Target, bacterial large ribosomal subunit protein uL18: MISKPDKNKVRKKRHQRVRSKISGTAECPRLNVFRSNKNIYAQIIDDVAGVTLASASTLDKDISGGTKEEQASAVGAAVAVKAVEKGIKQVVFDRGGYLYHGRVAALAEAARENGLEF

Starting nanobody: EVQLVESGGGLVQPGRSLTLSCAASGSISSKTLMGWYRQAPGKQRELVAAIVLSVTMYADSVKGRFTISRDNAKNSIYLQMNSLRPEDTALYYCARYGASSEYGLYWGQGTQVTVSS

This is the structural model for those sequences.
Amino acid sequence: MISKPDKNKVRKKRHQRVRSKISGTAECPRLNVFRSNKNIYAQIIDDVAGVTLASASTLDKDISGGTKEEQASAVGAAVAVKAVEKGIKQVVFDRGGYLYHGRVAALAEAARENGLEF
Amino acid sequence: EVQLVESGGGLVQPGRSLTLSCAASGSISSKTLMGWYRQAPGKQRELVAAIVLSVTMYADSVKGRFTISRDNAKNSIYLQMNSLRPEDTALYYCARYGASSEYGLYWGQGTQVTVSS
Repeated sequence: MISKPDKNKVRKKRHQRVRSKISGTAECPRLNVFRSNKNIYAQIIDDVAGVTLASASTLDKDISGGTKEEQASAVGAAVAVKAVEKGIKQVVFDRGGYLYHGRVAALAEAARENGLEF
Repeated sequence: EVQLVESGGGLVQPGRSLTLSCAASGSISSKTLMGWYRQAPGKQRELVAAIVLSVTMYADSVKGRFTISRDNAKNSIYLQMNSLRPEDTALYYCARYGASSEYGLYWGQGTQVTVSS
């Protein structure tokens, strides 16, 4: 019953309009961003296997200094380096429901500058 | 095509300081992670410190004792190493990440730091 889809069927796929959903695989994991008022967090996730392959955040005691936007850039650089060292080059970017500007854009641009493709 | 040249290593007594320098032959984006790695005899290479823009990152073993900095006008990064300990003895490499992790992590011969009584 996995392939019961005609065009307009469901289910959970109809549950949320699929166009806004992003899923990572082992070949192209998902770069997910979460942002609070004080912190930003990035994960590289294989949604099929249900595992996080790499992560970085401003909560890491390794990251200090700079403005919040510069720290977002450092988080993007750090998660990208960790991912690339594991052989991951391509990701699907998931901005976590946030607008693409400010700290989210800074993280993404730095991730690209440090070897990720999306 | 940008080359990295390390300098500033030497033999010092425990508790003393050294400053390592890494000069790039050309401009490197400030959003590119640059840093210092070290490898002690018989151990795996480990990241010591890194810098992106004005944001710094340190290994737990060196926090509070080492400071990484960047001088964009000289295309250089530095590692100020204070309160040196015998376990800091290692070959120190400057590194750059970027276009490819296997080629973006470049180090040449490195600069030797030896801390001993």

The site was a helical face of uL18, where the nonpolar Ala74, Ala77 and Val81 lay among acidic residues, including Glu70, Glu85, Glu109 and Glu113. The nanobody's CDR1 reached toward target Glu113 and Asn114, CDR2 covered target Glu70 and the preceding loop, and CDR3 met target Val81 and Glu85.

Numbering runs sequentially along each chain, with no antibody scheme. All structures and binding effects here came from computation, not experiment. Each candidate was compared with the parent sequence, meaning the best design up to that point.

## Candidate 1

Ser54Gly in CDR2 with Tyr97Arg in CDR3 left predicted affinity far lower. Ser54 had only grazed the target, whereas Tyr97 had packed against target Val81 and hydrogen-bonded to Glu85. Losing that ring was a plausible cause, but no reliable pose emerged to check it against.

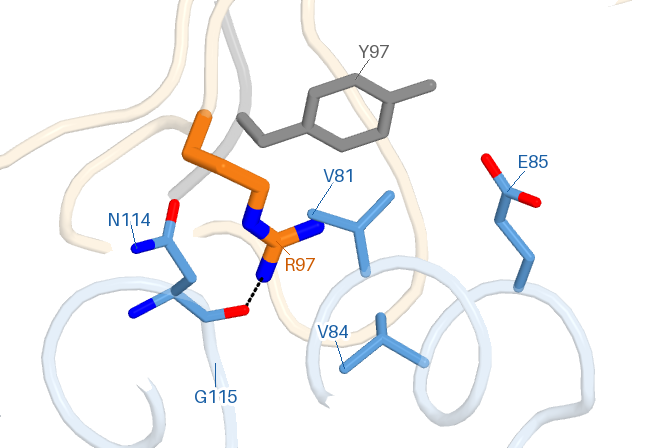
Tyr97Arg near target Val81 and Glu85, with the old side chain gray, the new one orange and target residues blue. Throughout, dashed lines are the polar contacts of just the one model drawn; some don't hold up in repeat predictions, and the text doesn't count them.

## Candidate 2

Under Lys31Ile in CDR1 and Tyr103Ser in CDR3, predicted affinity went up. Position 31 traded a salt bridge with target Glu109 for packing on Ala110, while binder Thr32 and Ser54 gained hydrogen bonds to target Glu113 and Glu70, respectively. Position 103 made no steady contact either way, suggesting that nonpolar packing at 31 mattered more. Both swaps were carried forward.

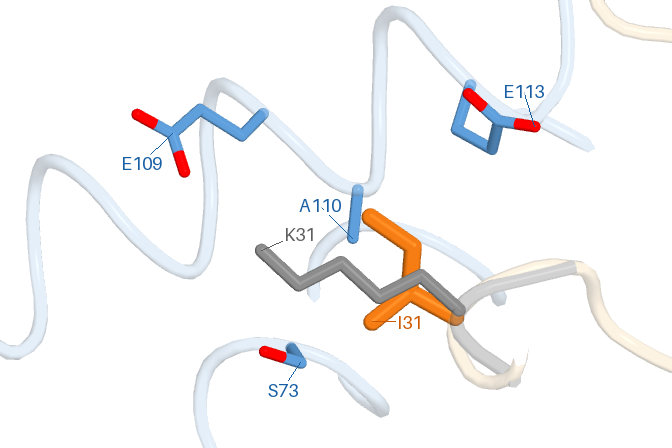
Lys31Ile beside target Glu109, Ala110 and Glu113.

## Candidate 3

The variant with Tyr58Arg in CDR2 and Ser100Asn in CDR3 looked, as modelled, neither better nor worse than the parent sequence. Arg58 formed a backbone hydrogen bond with target Asp62 and Asn100 stayed peripheral, while binder Tyr97 stopped packing on target Glu85. Gain and loss may have cancelled, and neither swap was kept.

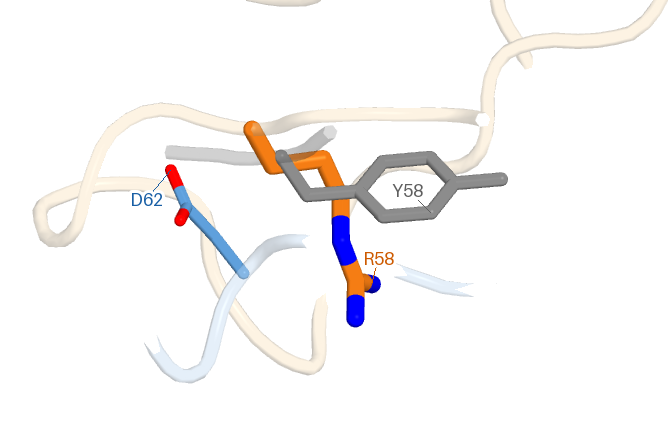
Tyr58Arg beside target Asp62.

## Candidate 4

Leu53Arg in CDR2 with Ser101Asn in CDR3 seemed to leave predicted affinity where it was. Arg53 kept the packing on target Glu70 and added a salt bridge, while position 101 lost contact with target Lys89. Exposed salt bridges often barely repay the cost of shedding water, which may have applied here. The parent sequence stood.

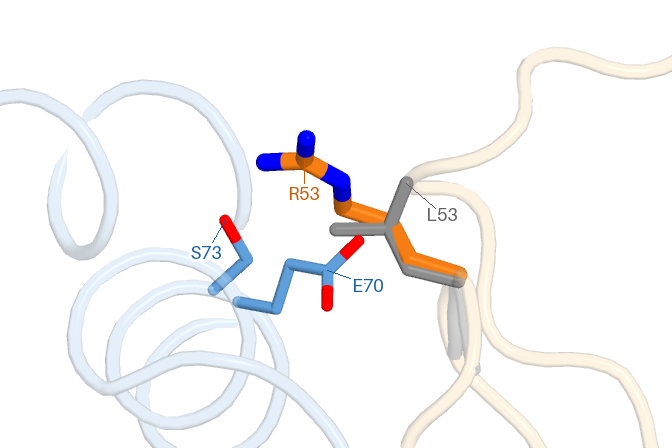
Leu53Arg beside target Glu70 and Ser73.

## Candidate 5

Under Ile31Lys and Leu53Val, computed affinity went down. Lysine recovered its salt bridge with target Glu109 but gave up Ala110, and binder Ser29 and Thr32 lost their contacts with target Glu113. Val53 still rested on target Glu70, so CDR1 was the likelier source of the drop.

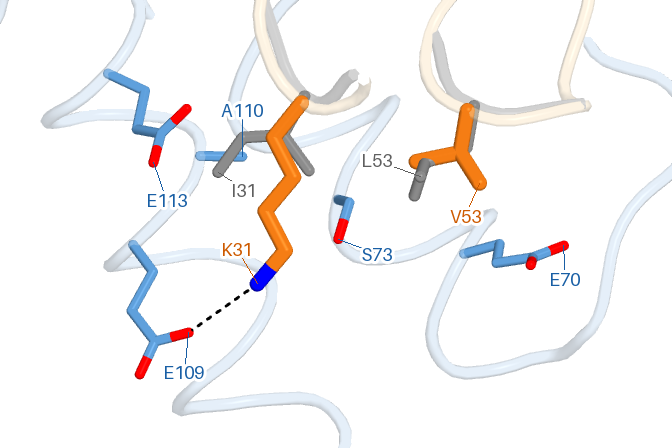
Ile31Lys and Leu53Val with target Glu70, Glu109, Ala110 and Glu113.

## Candidate 6

The Leu33His, Val52Leu and Ser54Leu variant looked like a far worse binder in the prediction, and could not be placed with confidence. Leu33 in CDR1 and Val52 in CDR2 had covered the target's nonpolar patch around Ala77, and Ser54 had hydrogen-bonded to target Glu70. Added polarity, added bulk or the lost hydroxyl could each have contributed.

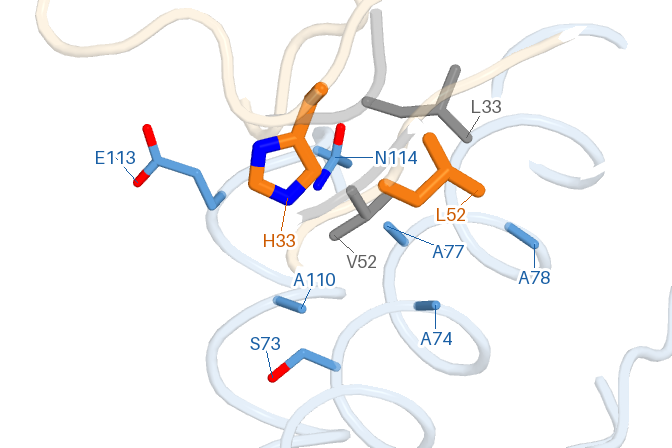
Leu33His and Val52Leu laid onto the earlier design's pose, near target Ala74, Ala77 and Asn114.

## Candidate 7

Gly98Ser and Glu102Pro, both in CDR3, appeared to leave predicted affinity higher. Neither new residue touched the target steadily, but binder Tyr97 shifted from target Val81 to Asn114 and Gly115, and binder Leu105 settled onto target Val81. CDR1 lost some packing. Replacing glycine and adding proline may have stiffened the loop, and removing a negative charge may have suited this acidic site. Both swaps joined the parent sequence.

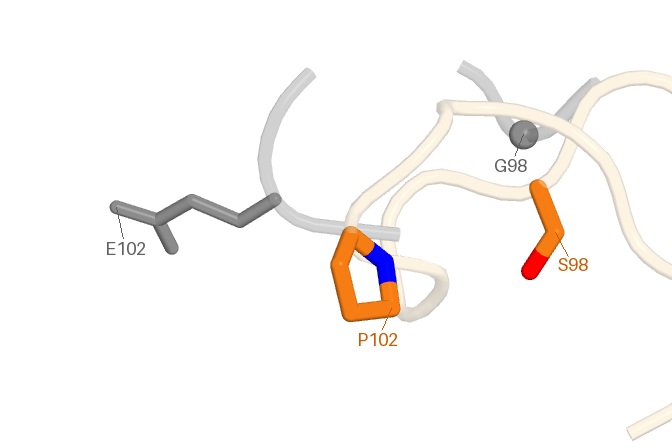
Gly98Ser and Glu102Pro, with no target residue near enough to draw.

## Candidate 8

Under Tyr97Trp and Leu105Ala in CDR3, predicted affinity held steady. Tryptophan left tyrosine's contacts for target Val81, Val84 and Glu85, while Ala105 lost leucine's hold on Val81 and Glu85. The larger ring apparently took over the leucine's job, and the parent sequence stayed unchanged.

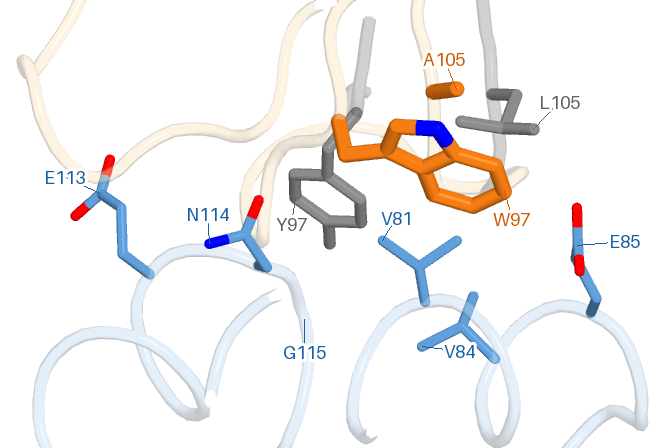
Tyr97Trp and Leu105Ala near target Val81, Val84 and Glu85.

## Candidate 9

The Ile31Asn and Thr32Ser variant was predicted to bind worse than the parent sequence. Asn31 added a hydrogen bond to target Glu113, while its CDR1 neighbor at 32 lost one. A polar amide may have been a poor substitute for isoleucine, though the two swaps were not separated.

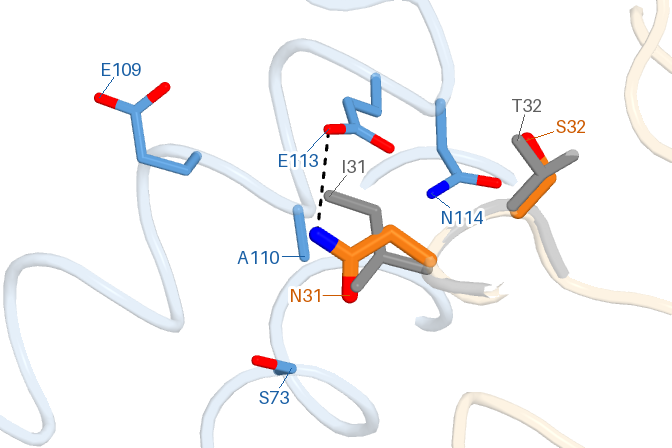
Ile31Asn and Thr32Ser near target Ala110, Glu113 and Asn114.

## Candidate 10

Tyr97Leu with Ser103Tyr left computed affinity much lower. Leu97 packed on target Val81 instead of Asn114 and Gly115, and binder Leu105 lost its own contact with that valine. Tyr103 found no steady partner, so CDR3 seemed to cover less of the site.

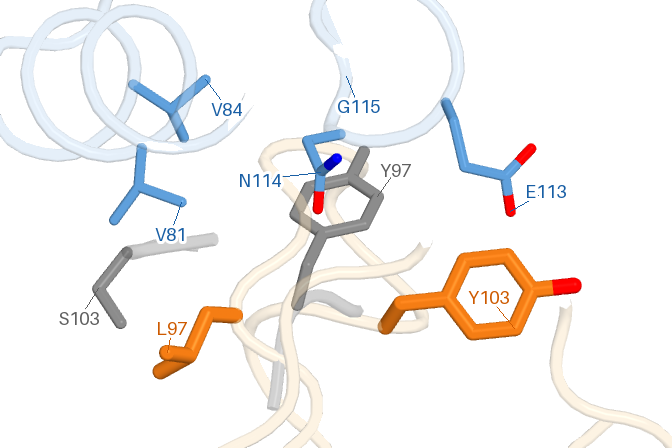
Tyr97Leu and Ser103Tyr with target Val81, Asn114 and Gly115.

## Candidate 11

Under Val52Trp, Thr56Leu and Tyr97Thr, predicted affinity fell sharply, and no trustworthy pose remained. Val52 had fitted against target Ala74 and Ala77, where tryptophan probably lacked room. However, the ring at 97 went too, as did CDR2's Thr56, whose backbone had bonded to target Ser64.

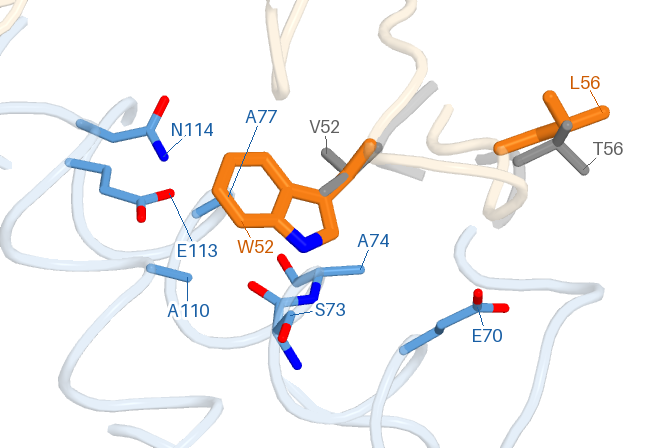
Val52Trp and Thr56Leu with target Glu70, Ala74 and Ala77.

## Candidate 12

The Thr32Ser, Tyr97Trp and Leu105Ala variant looked, as modelled, like a better binder than the parent sequence. Trp97 spread over target Val81, Val84 and Glu85 as position 105 withdrew, and binder Ile31 added packing on target Glu109 and Ala110.

Only Thr32Ser distinguished this from candidate 8, so serine made the difference in this background. Both serine and threonine hydrogen-bonded to target Glu113, which left the benefit unexplained by contacts. All three swaps were carried forward.

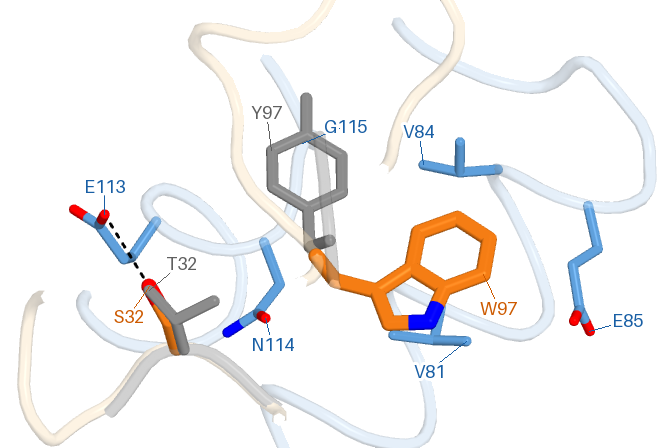
Tyr97Trp and Thr32Ser with target Val81, Val84, Glu85 and Glu113.

## Candidate 13

Ile31Glu with Val52Phe left expected affinity far lower, with no dependable pose. Ile31 had lain against target Glu109 and Glu113, which would likely repel another carboxylate. Phenylalanine may also have been too large for valine's place on target Ala74 and Ala77.

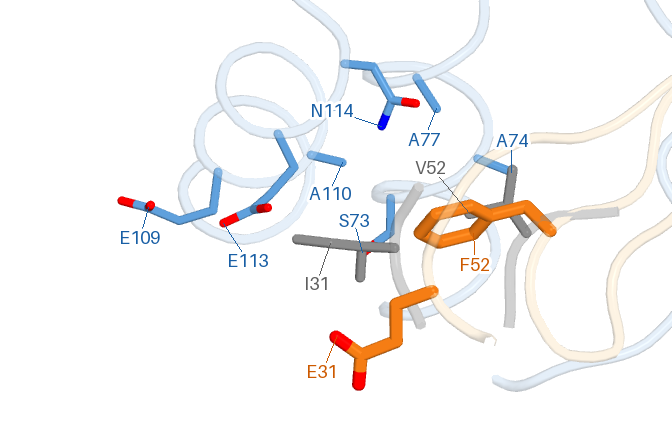
Val52Phe and Ile31Glu near target Ala74, Ala77, Glu109 and Glu113.

## Candidate 14

Under Ser32Val and Trp97Leu, predicted affinity dropped. Valine touched target Glu113 but had no hydroxyl to bond with it, and leucine reached only target Val81, giving up Val84 and Glu85. Hydrogen bonds from binder Ser54 and Ala99 also disappeared, suggesting a wider loosening.

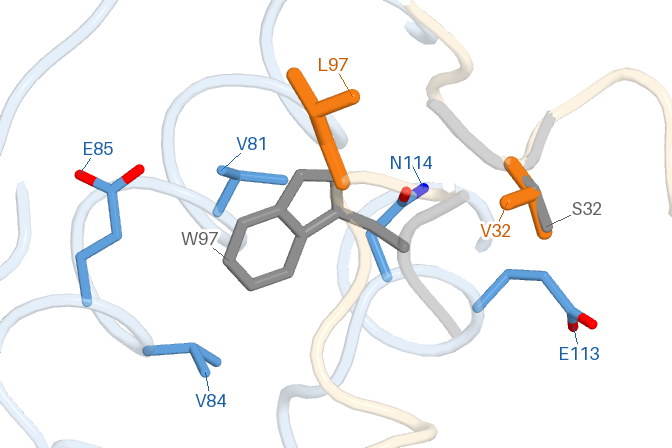
Trp97Leu and Ser32Val with target Val81, Val84, Glu85 and Glu113.

## Candidate 15

The Ile31Ser and Trp97Leu variant looked like a much weaker binder in the computation. Ser31 kept the backbone hydrogen bond to target Asn114 but lost isoleucine's packing on Glu109, Ala110 and Glu113. Leu97 again reached only target Val81, so shrinking both side chains probably removed too much buried surface.

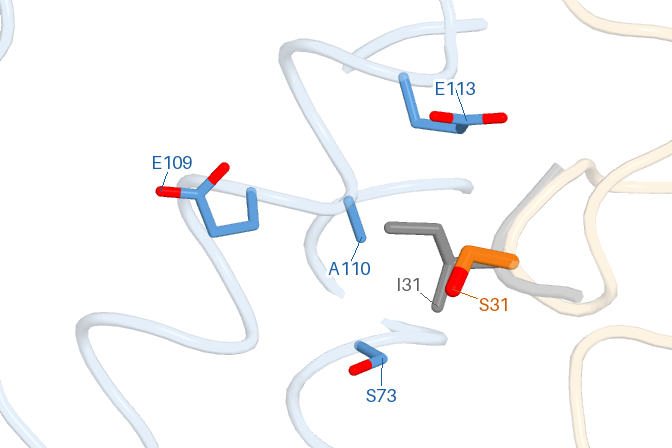
Ile31Ser beside target Glu109, Ala110 and Glu113.

## Candidate 16

Trp97Phe with Ala99Thr in CDR3 seemed to leave predicted affinity lower. Phenylalanine held target Val81 and Val84 but exchanged Glu85 for Asn114, while binder Tyr37 gained a hydrogen bond to target Glu85. Thr99 preserved the backbone bond to target Glu113, making the smaller ring the more visible suspect.

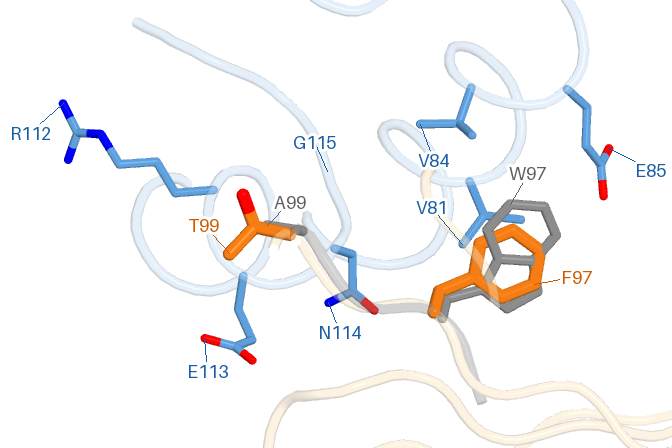
Trp97Phe and Ala99Thr near target Val81, Val84, Glu85 and Glu113.

## Candidate 17

Under Leu33Thr and Ser98Asp, modelled affinity went down steeply. Thr33 gained a hydrogen bond to target Asn114 but no longer covered Ala77, and Asp98 brought a negative charge close to target Glu113. Lost packing and repulsion could both have counted.

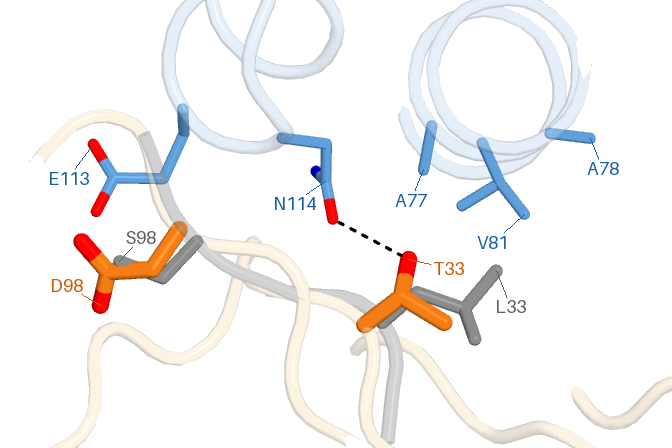
Leu33Thr and Ser98Asp with target Ala77, Val81, Glu113 and Asn114.

## Candidate 18

The Val52Thr and Ser103Leu variant was predicted to bind far worse than the parent sequence. Thr52 kept target Ala74 but lost Ala77, and Leu103 made no steady contact. Threonine is about valine's size, so a hydroxyl on a nonpolar patch was a plausible problem, though an effect from position 103 could not be excluded.

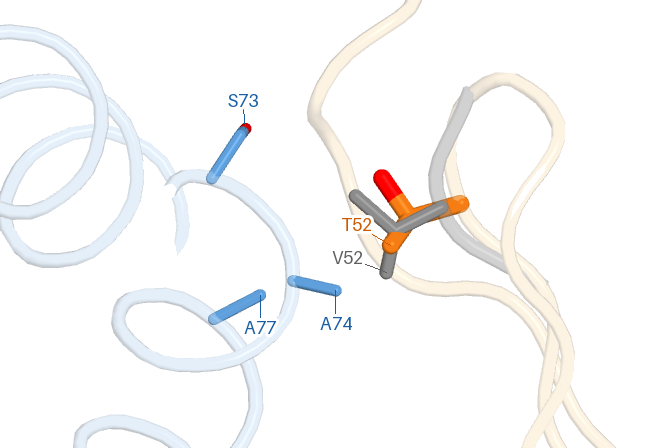
Val52Thr beside target Ser73, Ala74 and Ala77.

## The resulting design

Candidate 12 was the best overall, with predicted binding far better than the start. It carried Lys31Ile, Thr32Ser, Tyr97Trp, Gly98Ser, Glu102Pro, Tyr103Ser and Leu105Ala.

Final sequence: EVQLVESGGGLVQPGRSLTLSCAASGSISSISLMGWYRQAPGKQRELVAAIVLSVTMYADSVKGRFTISRDNAKNSIYLQMNSLRPEDTALYYCARWSASSPSGAYWGQGTQVTVSS

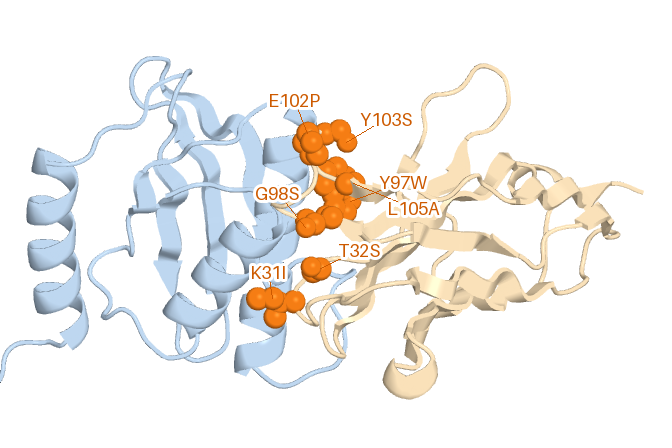
The final complex, with the target pale blue, the binder pale orange and side chains that differ from the start as orange spheres.

The predictions favored fitted nonpolar packing despite the site's acidity: binder Ile31 against target Ala110 and its neighboring glutamates, Leu33 on target Ala77 and Val81, a compact Val52 on target Ala74 and Ala77, and a broad Trp97 across target Val81, Val84 and Glu85. Around that core they favored small hydroxyl side chains, with binder Ser32 bonding to target Glu113 and binder Ser54 to target Glu70, plus a CDR3 containing Ser98 and Pro102.

Because swaps came in groups, the things to avoid are inferences. The predictions disfavored designs with charged or polar residues at binder position 31, polar ones at 33, larger or polar ones at 52, nonaromatic ones at 97, or a new carboxylate near target Glu113.